The target is the antitoxin Xre/MbcA/ParS-like toxin-binding domain-containing protein from Croceicoccus pelagius.

Target sequence: MLSANVAIGIRQVTRNFLYSPAELTDRLDLHFNEATVLKLNKLKTRALLSSIVDDLRVIVGDRSVVNWIRASNPSFEGRSAIEVMLGDAHGVERVQRYVKAVAINPW

Starting nanobody, numbered sequentially: DVQLVESGGGLVQPGGSLRLSCAASESISSFLSMAWYRQGPGEQRELVAVILAGGKTIYADSVKGRFTISRDNAKNMVYLLMSNLRPEDTAVYYCNRRSEPPWGQGTQVTVSS

Predicted complex (target, then binder):
């Protein structure tokens, strides 16, 4: 039996870094209006997006984070993760839960 | 729904090799993980191997060193290369994203002398 901690790495559960708004804008390649809608200066939003970025870096690799965020995704009914985050009430939370679930247990 | 079609199974002698293929109906580049599972006669479906979108792989202990999972995003394919096969590897093999319905029909692997 494979444990989630062994599968992805133990540090994802204990991650405590927060990216600054500038770092999140860079790592997610956000346009100005996207950054405005996400309200990157809010601590809760920064924590959720930091969790998404950190988990995705491990799962897809640093260079593929933006590609995944913007790709059409069957798990989001064909929308991209960025479309969900910008358009839905609690969309950032939905994407964070989805990515975290894979990080904890990818099978 | 994404459709997954398994192929490449067959009858093989102990010690032999097979390569299973998993064809997806949609682009797999957005899938954060893909996995192979198997279900032997009278058994529960169990994990065999996982590949993450970035290429990291995870294997069940019973297949480590003998099986290799890989993916080709350009071809929408996931593969399982099985080497040094044993009778206990006899099962129907399935690919799936994260143990999510619907499951494909699978591909039968039979290891017998």
């Amino acid at each position: 039996m494979l444990s989630a901690n062994v599968a992805i790495g133990i540090r994802q559960v204990t991650r405590n870094f927060l990216y600054s708004p500038a770092e999140l804008t860079d790592r997610l390649d956000l346009h100005f209006n996207e950054a405005t809608v996400l309200k990157l200066n809010k601590l809760k939003t920064r924590a959720l997006l930091s969790s998404i970025v950190d988990d995705l870096r491990v799962i897809v690799g640093d260079r593929s984070v933006v590609n995944w965020i913007r790709a059409s995704n069957p798990s989001f009914e064909g929308r991209s993760a960025i479309e969900v985050m910008l358009g839905d009430a609690h969309g950032v939370e939905r994407v964070q839960r989805y990515v975290k679930a894979v990080a904890i247990n990818p099978w | 729904d994404v459709q997954l079609v398994e192929s490449g199974g067959g009858l093989v002698q102990p010690g032999g090799s097979l390569r299973l293929s998993c064809a997806a109906s949609e682009s797999i580049s957005s899938f954060l993980s893909m996995a192979w599972y198997r279900q032997g006669p009278g058994e529960q479906r169990e994990l065999v191997a996982v590949i993450l979108a970035g290429g990291k792989t995870i294997y069940a202990d019973s297949v480590k060193g003998r099986f290799t999972i890989s993916r080709d995003n350009a071809k929408n394919m996931v593969y399982l290369l099985m080497s040094n096969l044993r009778p206990e590897d006899t099962a129907v093999y399935y690919c799936n994203r994260r143990s999510e319905p619907p499951w494909g029909q699978g591909t039968q692997v039979t290891v017998s002398s």

All structures here are computed, and every gain, loss or tie in binding is predicted rather than measured.

Trial 1. Does R98I help or hurt? The binder's Arg98, in CDR3, hydrogen-bonds to the backbone of target Ala101 and Asn105 and packs against Ala101, Val102, Pro106 and Trp107.

Result: It is predicted to hurt badly. No reliable pose emerges, plausibly because isoleucine cannot donate hydrogen bonds to those backbone oxygens.

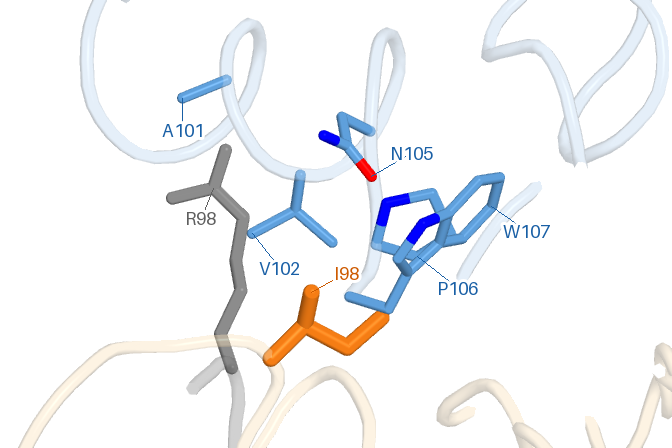
R98I is laid onto the earlier pose near target Ala101 and Asn105, with the old side chain gray, the new orange and target residues blue. These views use one predicted model apiece and draw its polar contacts as dashes; some don't hold up in repeat predictions, and the text doesn't count them.

Trial 2. Would L52A be a step backward? The binder's Leu52, in CDR2, rests on target Pro106.

Result: Yes, predicted binding worsens sharply. The complex cannot be modelled confidently; alanine may leave too much nonpolar space unfilled.

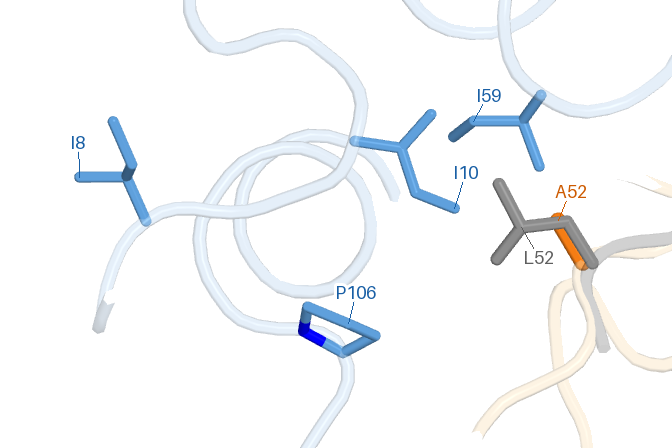
L52A is shown with target Ile10, Ile59 and Pro106.

Trial 3. Is E26D+L32F+R97L+R98F a downgrade? In CDR1, Glu26 grazes target Pro74, while Leu32 nestles among target Leu56, Ile59, Trp68, Tyr98, Val99 and Val102. In CDR3, Arg97 hydrogen-bonds to target Ser75, and Arg98 to the target backbone.

Result: Yes, a large predicted downgrade, with no dependable pose. Crowding at position 32 and lost arginine bonds are both possible causes.

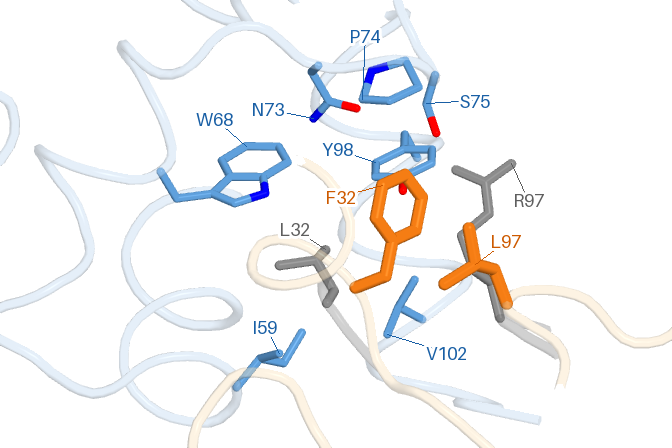
L32F and R97L are laid onto the earlier pose near target Trp68, Ser75 and Tyr98.

Trial 4. What happens to binding with S30V? The binder's Ser30, in CDR1, bonds through its backbone to target Trp68 and lies against Asn73.

Result: It is predicted to improve, and this variant becomes the current lead. Val30 keeps both contacts, so they do not explain the gain; branched valine may steady the loop.

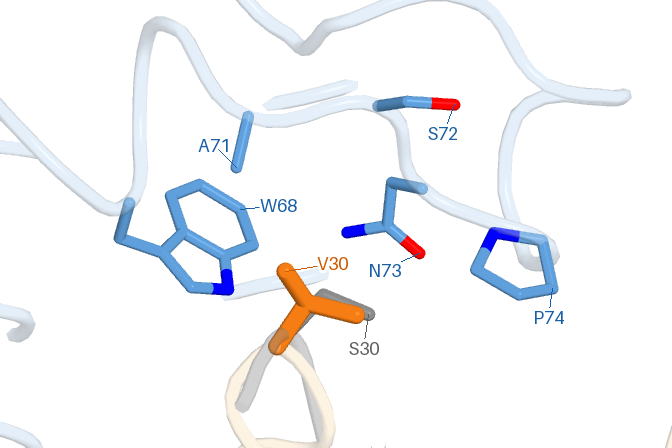
S30V is shown with target Trp68 and Asn73.

Trial 5. Is V30S+S33A+I58F+R98G a better, worse or equivalent binder? Val30 contacts target Trp68 and Asn73, Ser33 (CDR1) bonds to the target's Pro106 backbone, Ile58 (CDR2) touches target Ala7 and Trp107, and Arg98 bonds to target Ala101 and Asn105.

Result: A far worse binder, by prediction. Ser30 keeps its contacts, but Ala33 only brushes target Val102, Phe58 and Gly98 find no lasting partner, and Leu52 leaves target Pro106. The grip on the target's C-terminal tail appears to loosen.

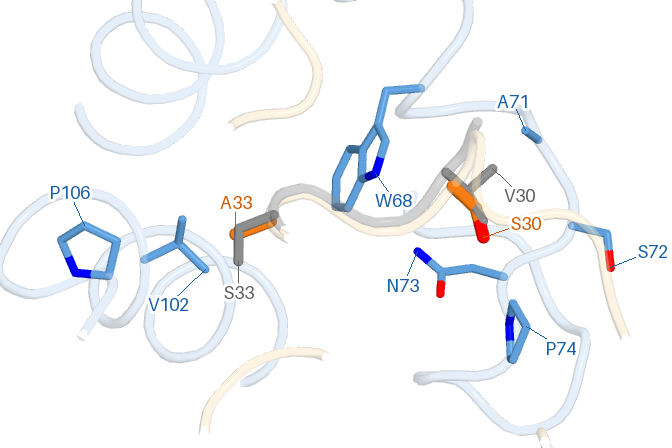
V30S and S33A are shown with target Trp68, Asn73, Val102 and Pro106.

Trial 6. Should L32H keep, gain or lose binding? The binder's Leu32 sits in the hydrophobic pocket around target Ile59, Trp68 and Tyr98.

Result: It is likely to lose a great deal. No convincing pose is found, probably because burying polar histidine there is costly.

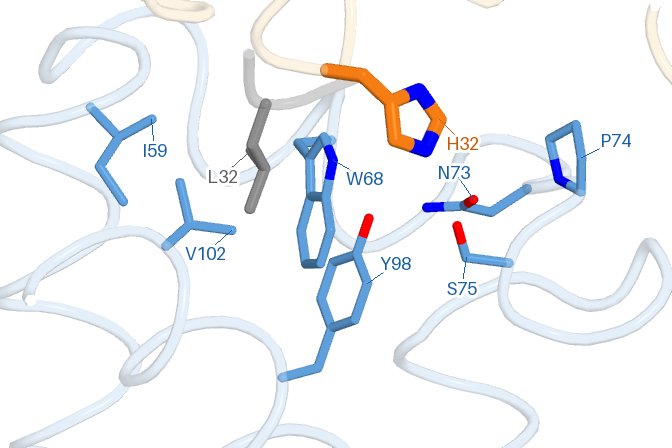
L32H is laid onto the earlier pose among target Ile59, Trp68 and Tyr98.

Trial 7. Does R98D help or hurt? The binder's Arg98 bonds to the backbone of target Ala101 and Asn105.

Result: It hurts greatly in the prediction. The pose shifts, Asp98 bonds to target Tyr98 instead, and the binder's Phe31 and Leu47 leave target Pro74 and Leu2, respectively. A short, negative side chain seems ill suited to replacing arginine beside backbone oxygens.

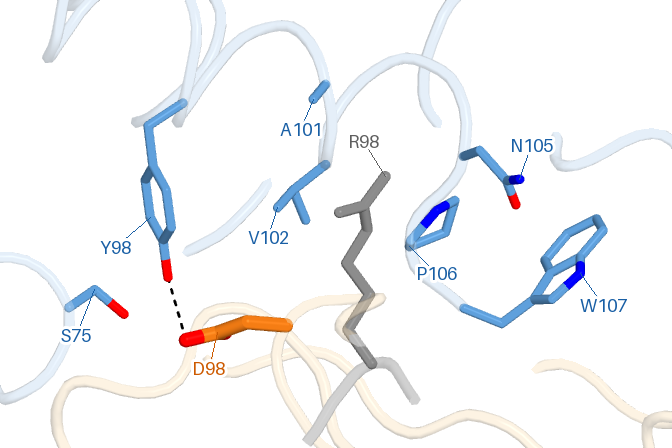
R98D is shown with target Tyr98, Ala101 and Asn105.

Trial 8. Would V30Q+S33G+L52Y+R98K be a step backward? Val30 contacts target Trp68 and Asn73, Ser33 and Leu52 meet target Pro106, and Arg98 bonds to target Ala101 and Asn105.

Result: Yes, modelled binding worsens. In a shifted pose, Tyr52 and Lys98 each bond to target Val102 and Asn105, among others, but Gln30 and Gly33 hardly touch the target. The new bonds apparently do not repay the lost CDR1 contacts.

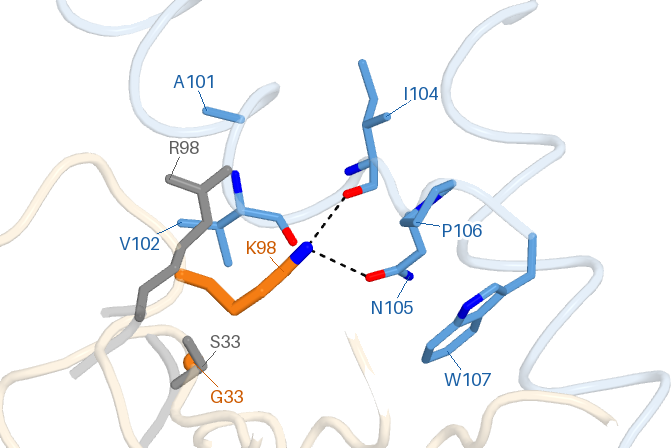
R98K and S33G are shown with target Val102, Ile104, Asn105 and Pro106.

Trial 9. Is S33R+A53L+G54V+R97Y a downgrade? Ser33 bonds to target Pro106. In CDR2, Ala53 touches target Val60, and Gly54 pairs backbone to backbone with target Ile59. Arg97 now only skims target Pro74 and Ser75.

Result: No, a predicted upgrade, and it becomes the current lead. Arg33 keeps the Pro106 bond, Leu53 rests on Val60, Tyr97 stays peripheral, and Val54 keeps the backbone pairing while adding packing on Ile59 and Val60. The pose shifts: the binder's Ile58 gains target Pro106 and framework Ala60 gains target Trp107, while Arg98 loses its Asn105 bond and Pro106 contact. Added nonpolar packing may explain the gain, though no mutation is isolated.

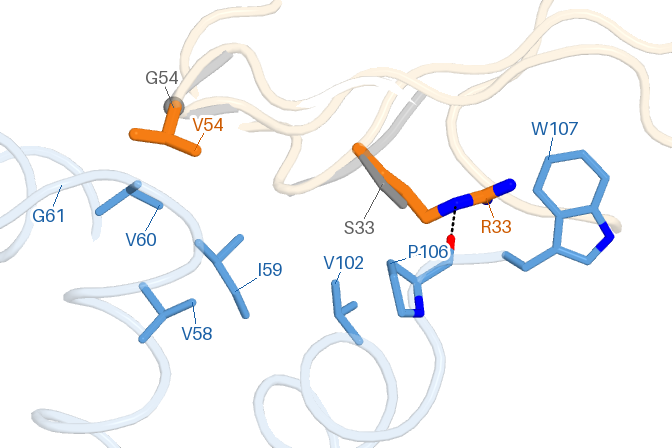
G54V and S33R are shown with target Ile59, Val60 and Pro106.

Trial 10. What happens to binding with R33W+V50R+L53M+I58G? Arg33 bonds to target Pro106. In CDR2, Val50 touches target Trp107, Leu53 target Val60, and Ile58 both Pro106 and Trp107.

Result: Predicted binding gets weaker. Arg50 bonds to the target's Trp107 backbone and Met53 reaches target Ile59 and Trp68, but Trp33 trades the Pro106 bond for packing on target Val102 and Asn105, and Gly58 scarcely meets Trp107. Those losses may outweigh the gains.

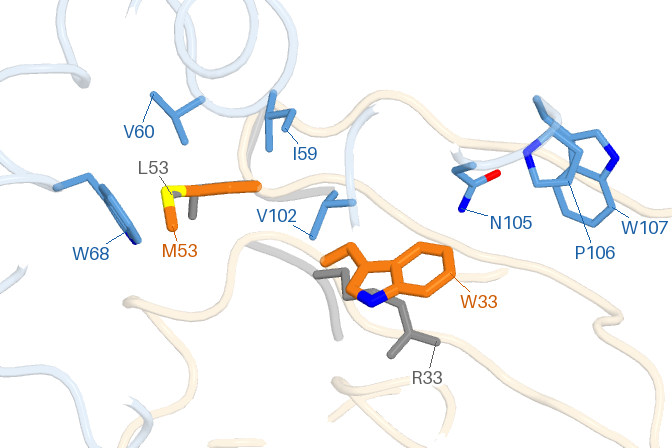
L53M and R33W are shown with target Val60, Trp68, Val102 and Asn105.

Trial 11. Is R33S+V50L+L53F+Y59G better, worse or equivalent? Arg33, Val50 and Leu53 contact target Pro106, Trp107 and Val60, respectively, and the binder's Tyr59 (CDR2) grazes Trp107.

Result: Much worse, as computed. Without a trustworthy pose, the cause is unclear.

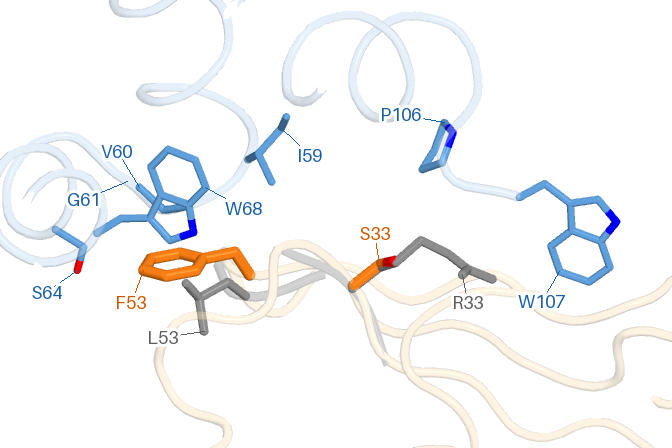
L53F and R33S are laid onto the earlier pose near target Val60 and Pro106.

Trial 12. Should L32G+R33K+L53I+Y97V keep, gain or lose binding? Leu32 fills the target's pocket, Arg33 bonds to target Pro106, Leu53 touches target Val60, and Tyr97 skims target Pro74 and Ser75.

Result: A heavy loss is expected, and no pose is credible. Emptying the pocket with glycine is a likely but unproven cause.

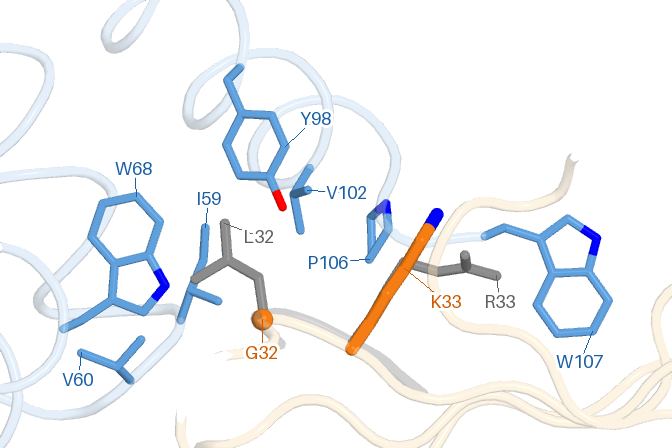
L32G and R33K are laid onto the earlier pose near target Trp68, Tyr98 and Pro106.

Trial 13. Does Y59R help or hurt? The binder's Tyr59 lies just within reach of target Trp107.

Result: Neither, by prediction, so the current lead stays. Arg59 makes the same glancing contact, suggesting a tolerant edge position.

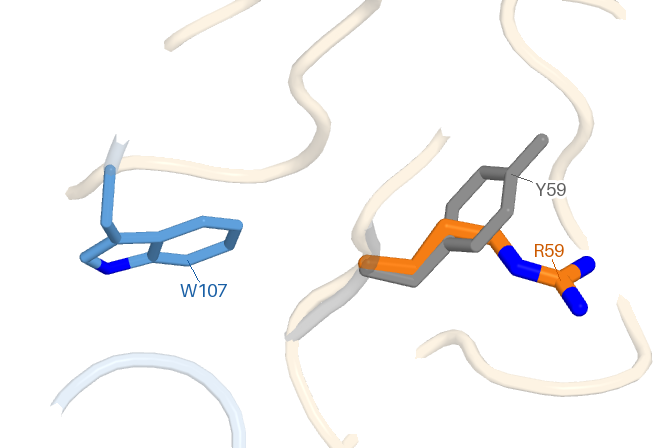
Y59R is shown beside target Trp107, with the old binder laid onto the new pose.

Trial 14. Would F31L be a step backward? The binder's Phe31, in CDR1, lies against target Pro74.

Result: Yes, computed binding worsens. Leu31 still touches Pro74, but a flat aromatic face may suit the proline ring better.

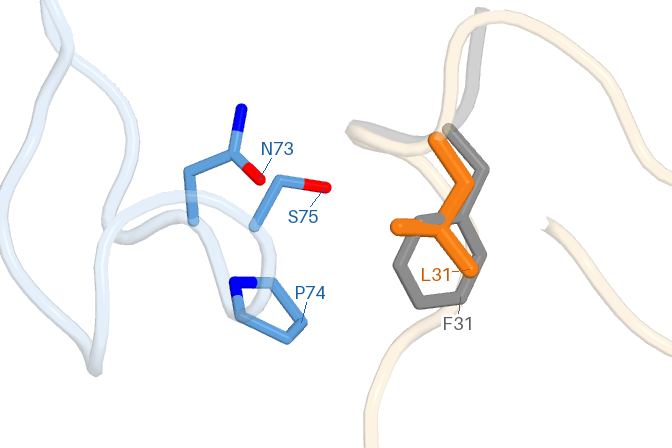
F31L is shown with target Asn73, Pro74 and Ser75.

Trial 15. Is L52W+L53S+Y59F+Y97W a downgrade? Leu52 now lightly touches target Ile59, Val102 and Pro106, and Leu53 rests on target Val60. Tyr59 grazes target Trp107, and Tyr97 target Pro74 and Ser75.

Result: Yes, a steep predicted downgrade. Trp52 reaches target Gly9, Ile10 and Ile59 and bonds to the Val102 backbone, Ser53 stays on Val60, and Phe59 and Trp97 remain marginal. The binder's Ala60 loses target Trp107, so the bulky Trp52 may disturb the fit.

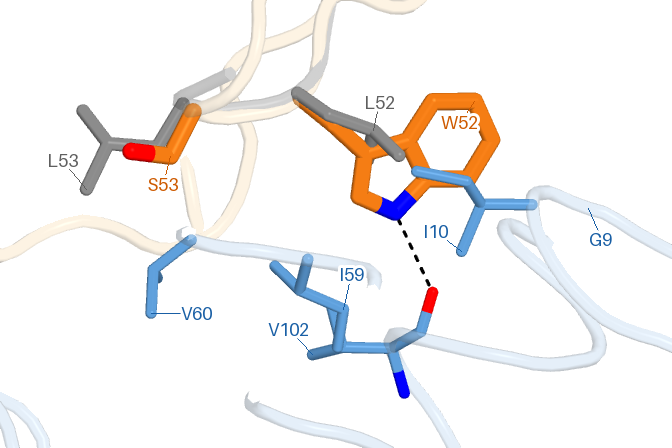
L52W and L53S are shown near target Ile10, Ile59 and Val60, with the old binder laid onto the new pose.

Trial 16. What happens to binding with L52F alone? The binder's Leu52 brushes target Ile59, Val102 and Pro106.

Result: It gets much weaker in the model. Phe52 presses on target Ile10 and Val102, while the binder's Ile58 and Ala60 lose target Pro106 and Trp107, respectively. Since alanine also fared poorly, this space seems to favor leucine's intermediate size.

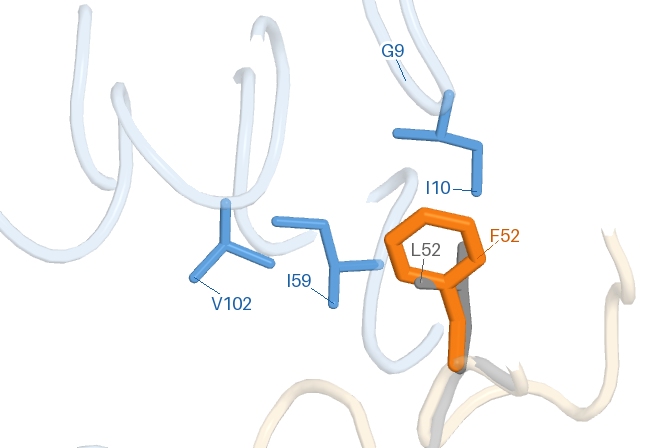
L52F is shown near target Ile10 and Val102, with the old binder laid onto the new pose.

Trial 17. Is V30F+L32F+L52M+Y97W better, worse or equivalent? Val30 contacts target Trp68 and Asn73, Leu32 occupies the pocket, Leu52 brushes target Ile59, Val102 and Pro106, and Tyr97 skims target Pro74 and Ser75.

Result: Far worse, by prediction. The pose is uncertain, as with the earlier Phe32 variant, so overfilling the pocket is one possibility.

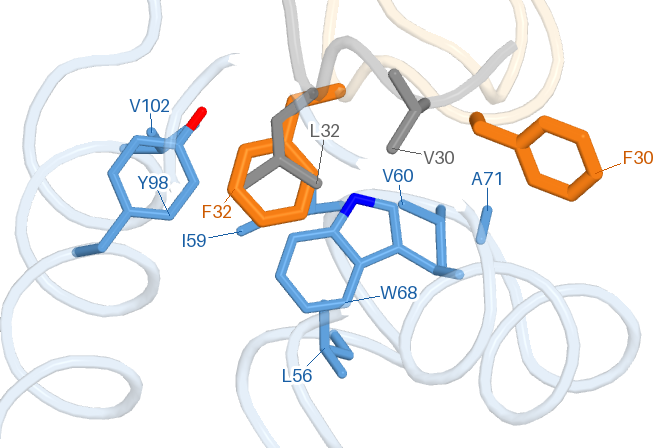
L32F and V30F are shown with target Ile59, Trp68 and Tyr98.

Trial 18. Should L53G keep, gain or lose binding? The binder's Leu53 rests on target Val60.

Result: It is likely to keep it, and the current lead is retained. Gly53 gives up that packing but forms a backbone bond with target Ile59, which may compensate.

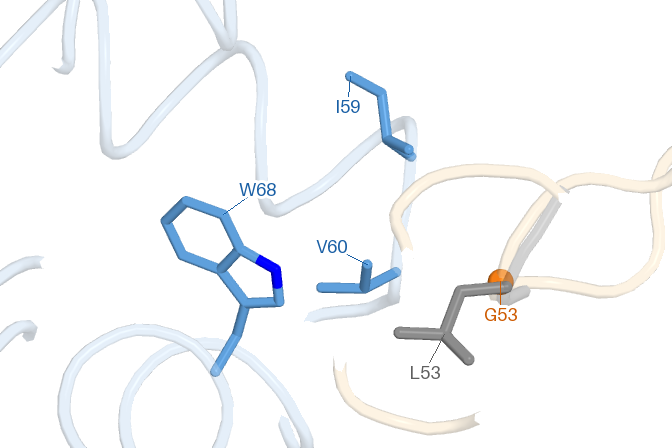
L53G is shown with target Ile59, Val60 and Trp68.

Trial 19. Does R33M help or hurt? The binder's Arg33 bonds to the backbone of target Pro106.

Result: It is predicted to hurt severely. Met33 settles on target Val102, the pose shifts, and the binder's Val50 and Ile58 lose target Trp107 and Pro106, respectively. The missing hydrogen bond probably helped position the target's tail.

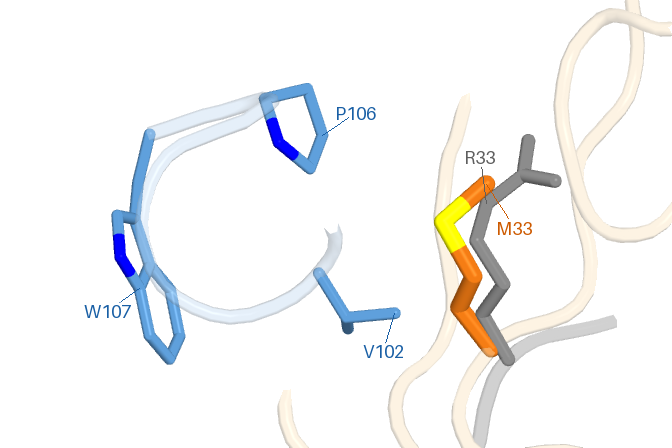
R33M is shown with target Val102, Pro106 and Trp107.

The best design, predicted to bind better than the start and with a confidently modelled interface, carries S30V+S33R+A53L+G54V+R97Y: DVQLVESGGGLVQPGGSLRLSCAASESISVFLRMAWYRQGPGEQRELVAVILLVGKTIYADSVKGRFTISRDNAKNMVYLLMSNLRPEDTAVYYCNYRSEPPWGQGTQVTVSS

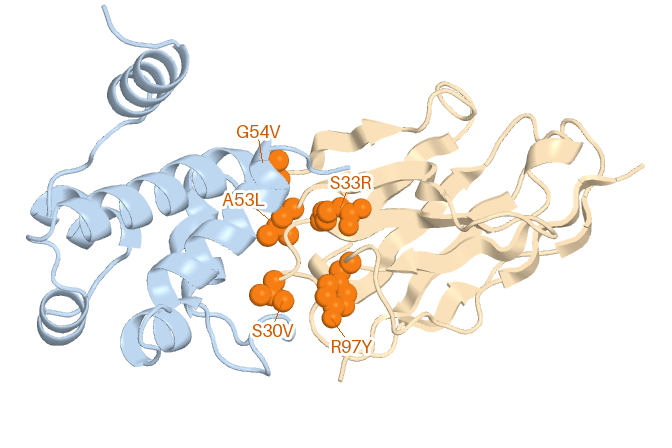
The final complex shows the target in pale blue, the binder in pale orange and the changed side chains as orange spheres.

The predictions favor a CDR1 with Leu32 in the pocket formed by target Ile59, Trp68, Tyr98, Val99 and Val102, Val30 beside target Trp68 and Asn73, and aromatic Phe31 on target Pro74. Position 33 does best with a hydrogen-bond donor, such as arginine, for the target's Pro106 backbone. In CDR2, they favor leucine at 52, backbone pairing and nonpolar packing with target Ile59 and Val60, as Val54 provides, and hydrophobic Val50 and Ile58 against the tail ending in target Trp107. Binder positions 53 and 59 look more forgiving.

They disfavor a polar residue at 32 and probably any large size change there, alanine or aromatics at 52, and methionine at 33. Replacing Arg98 fared poorly whenever tried, although it is not among the final design's main contacts.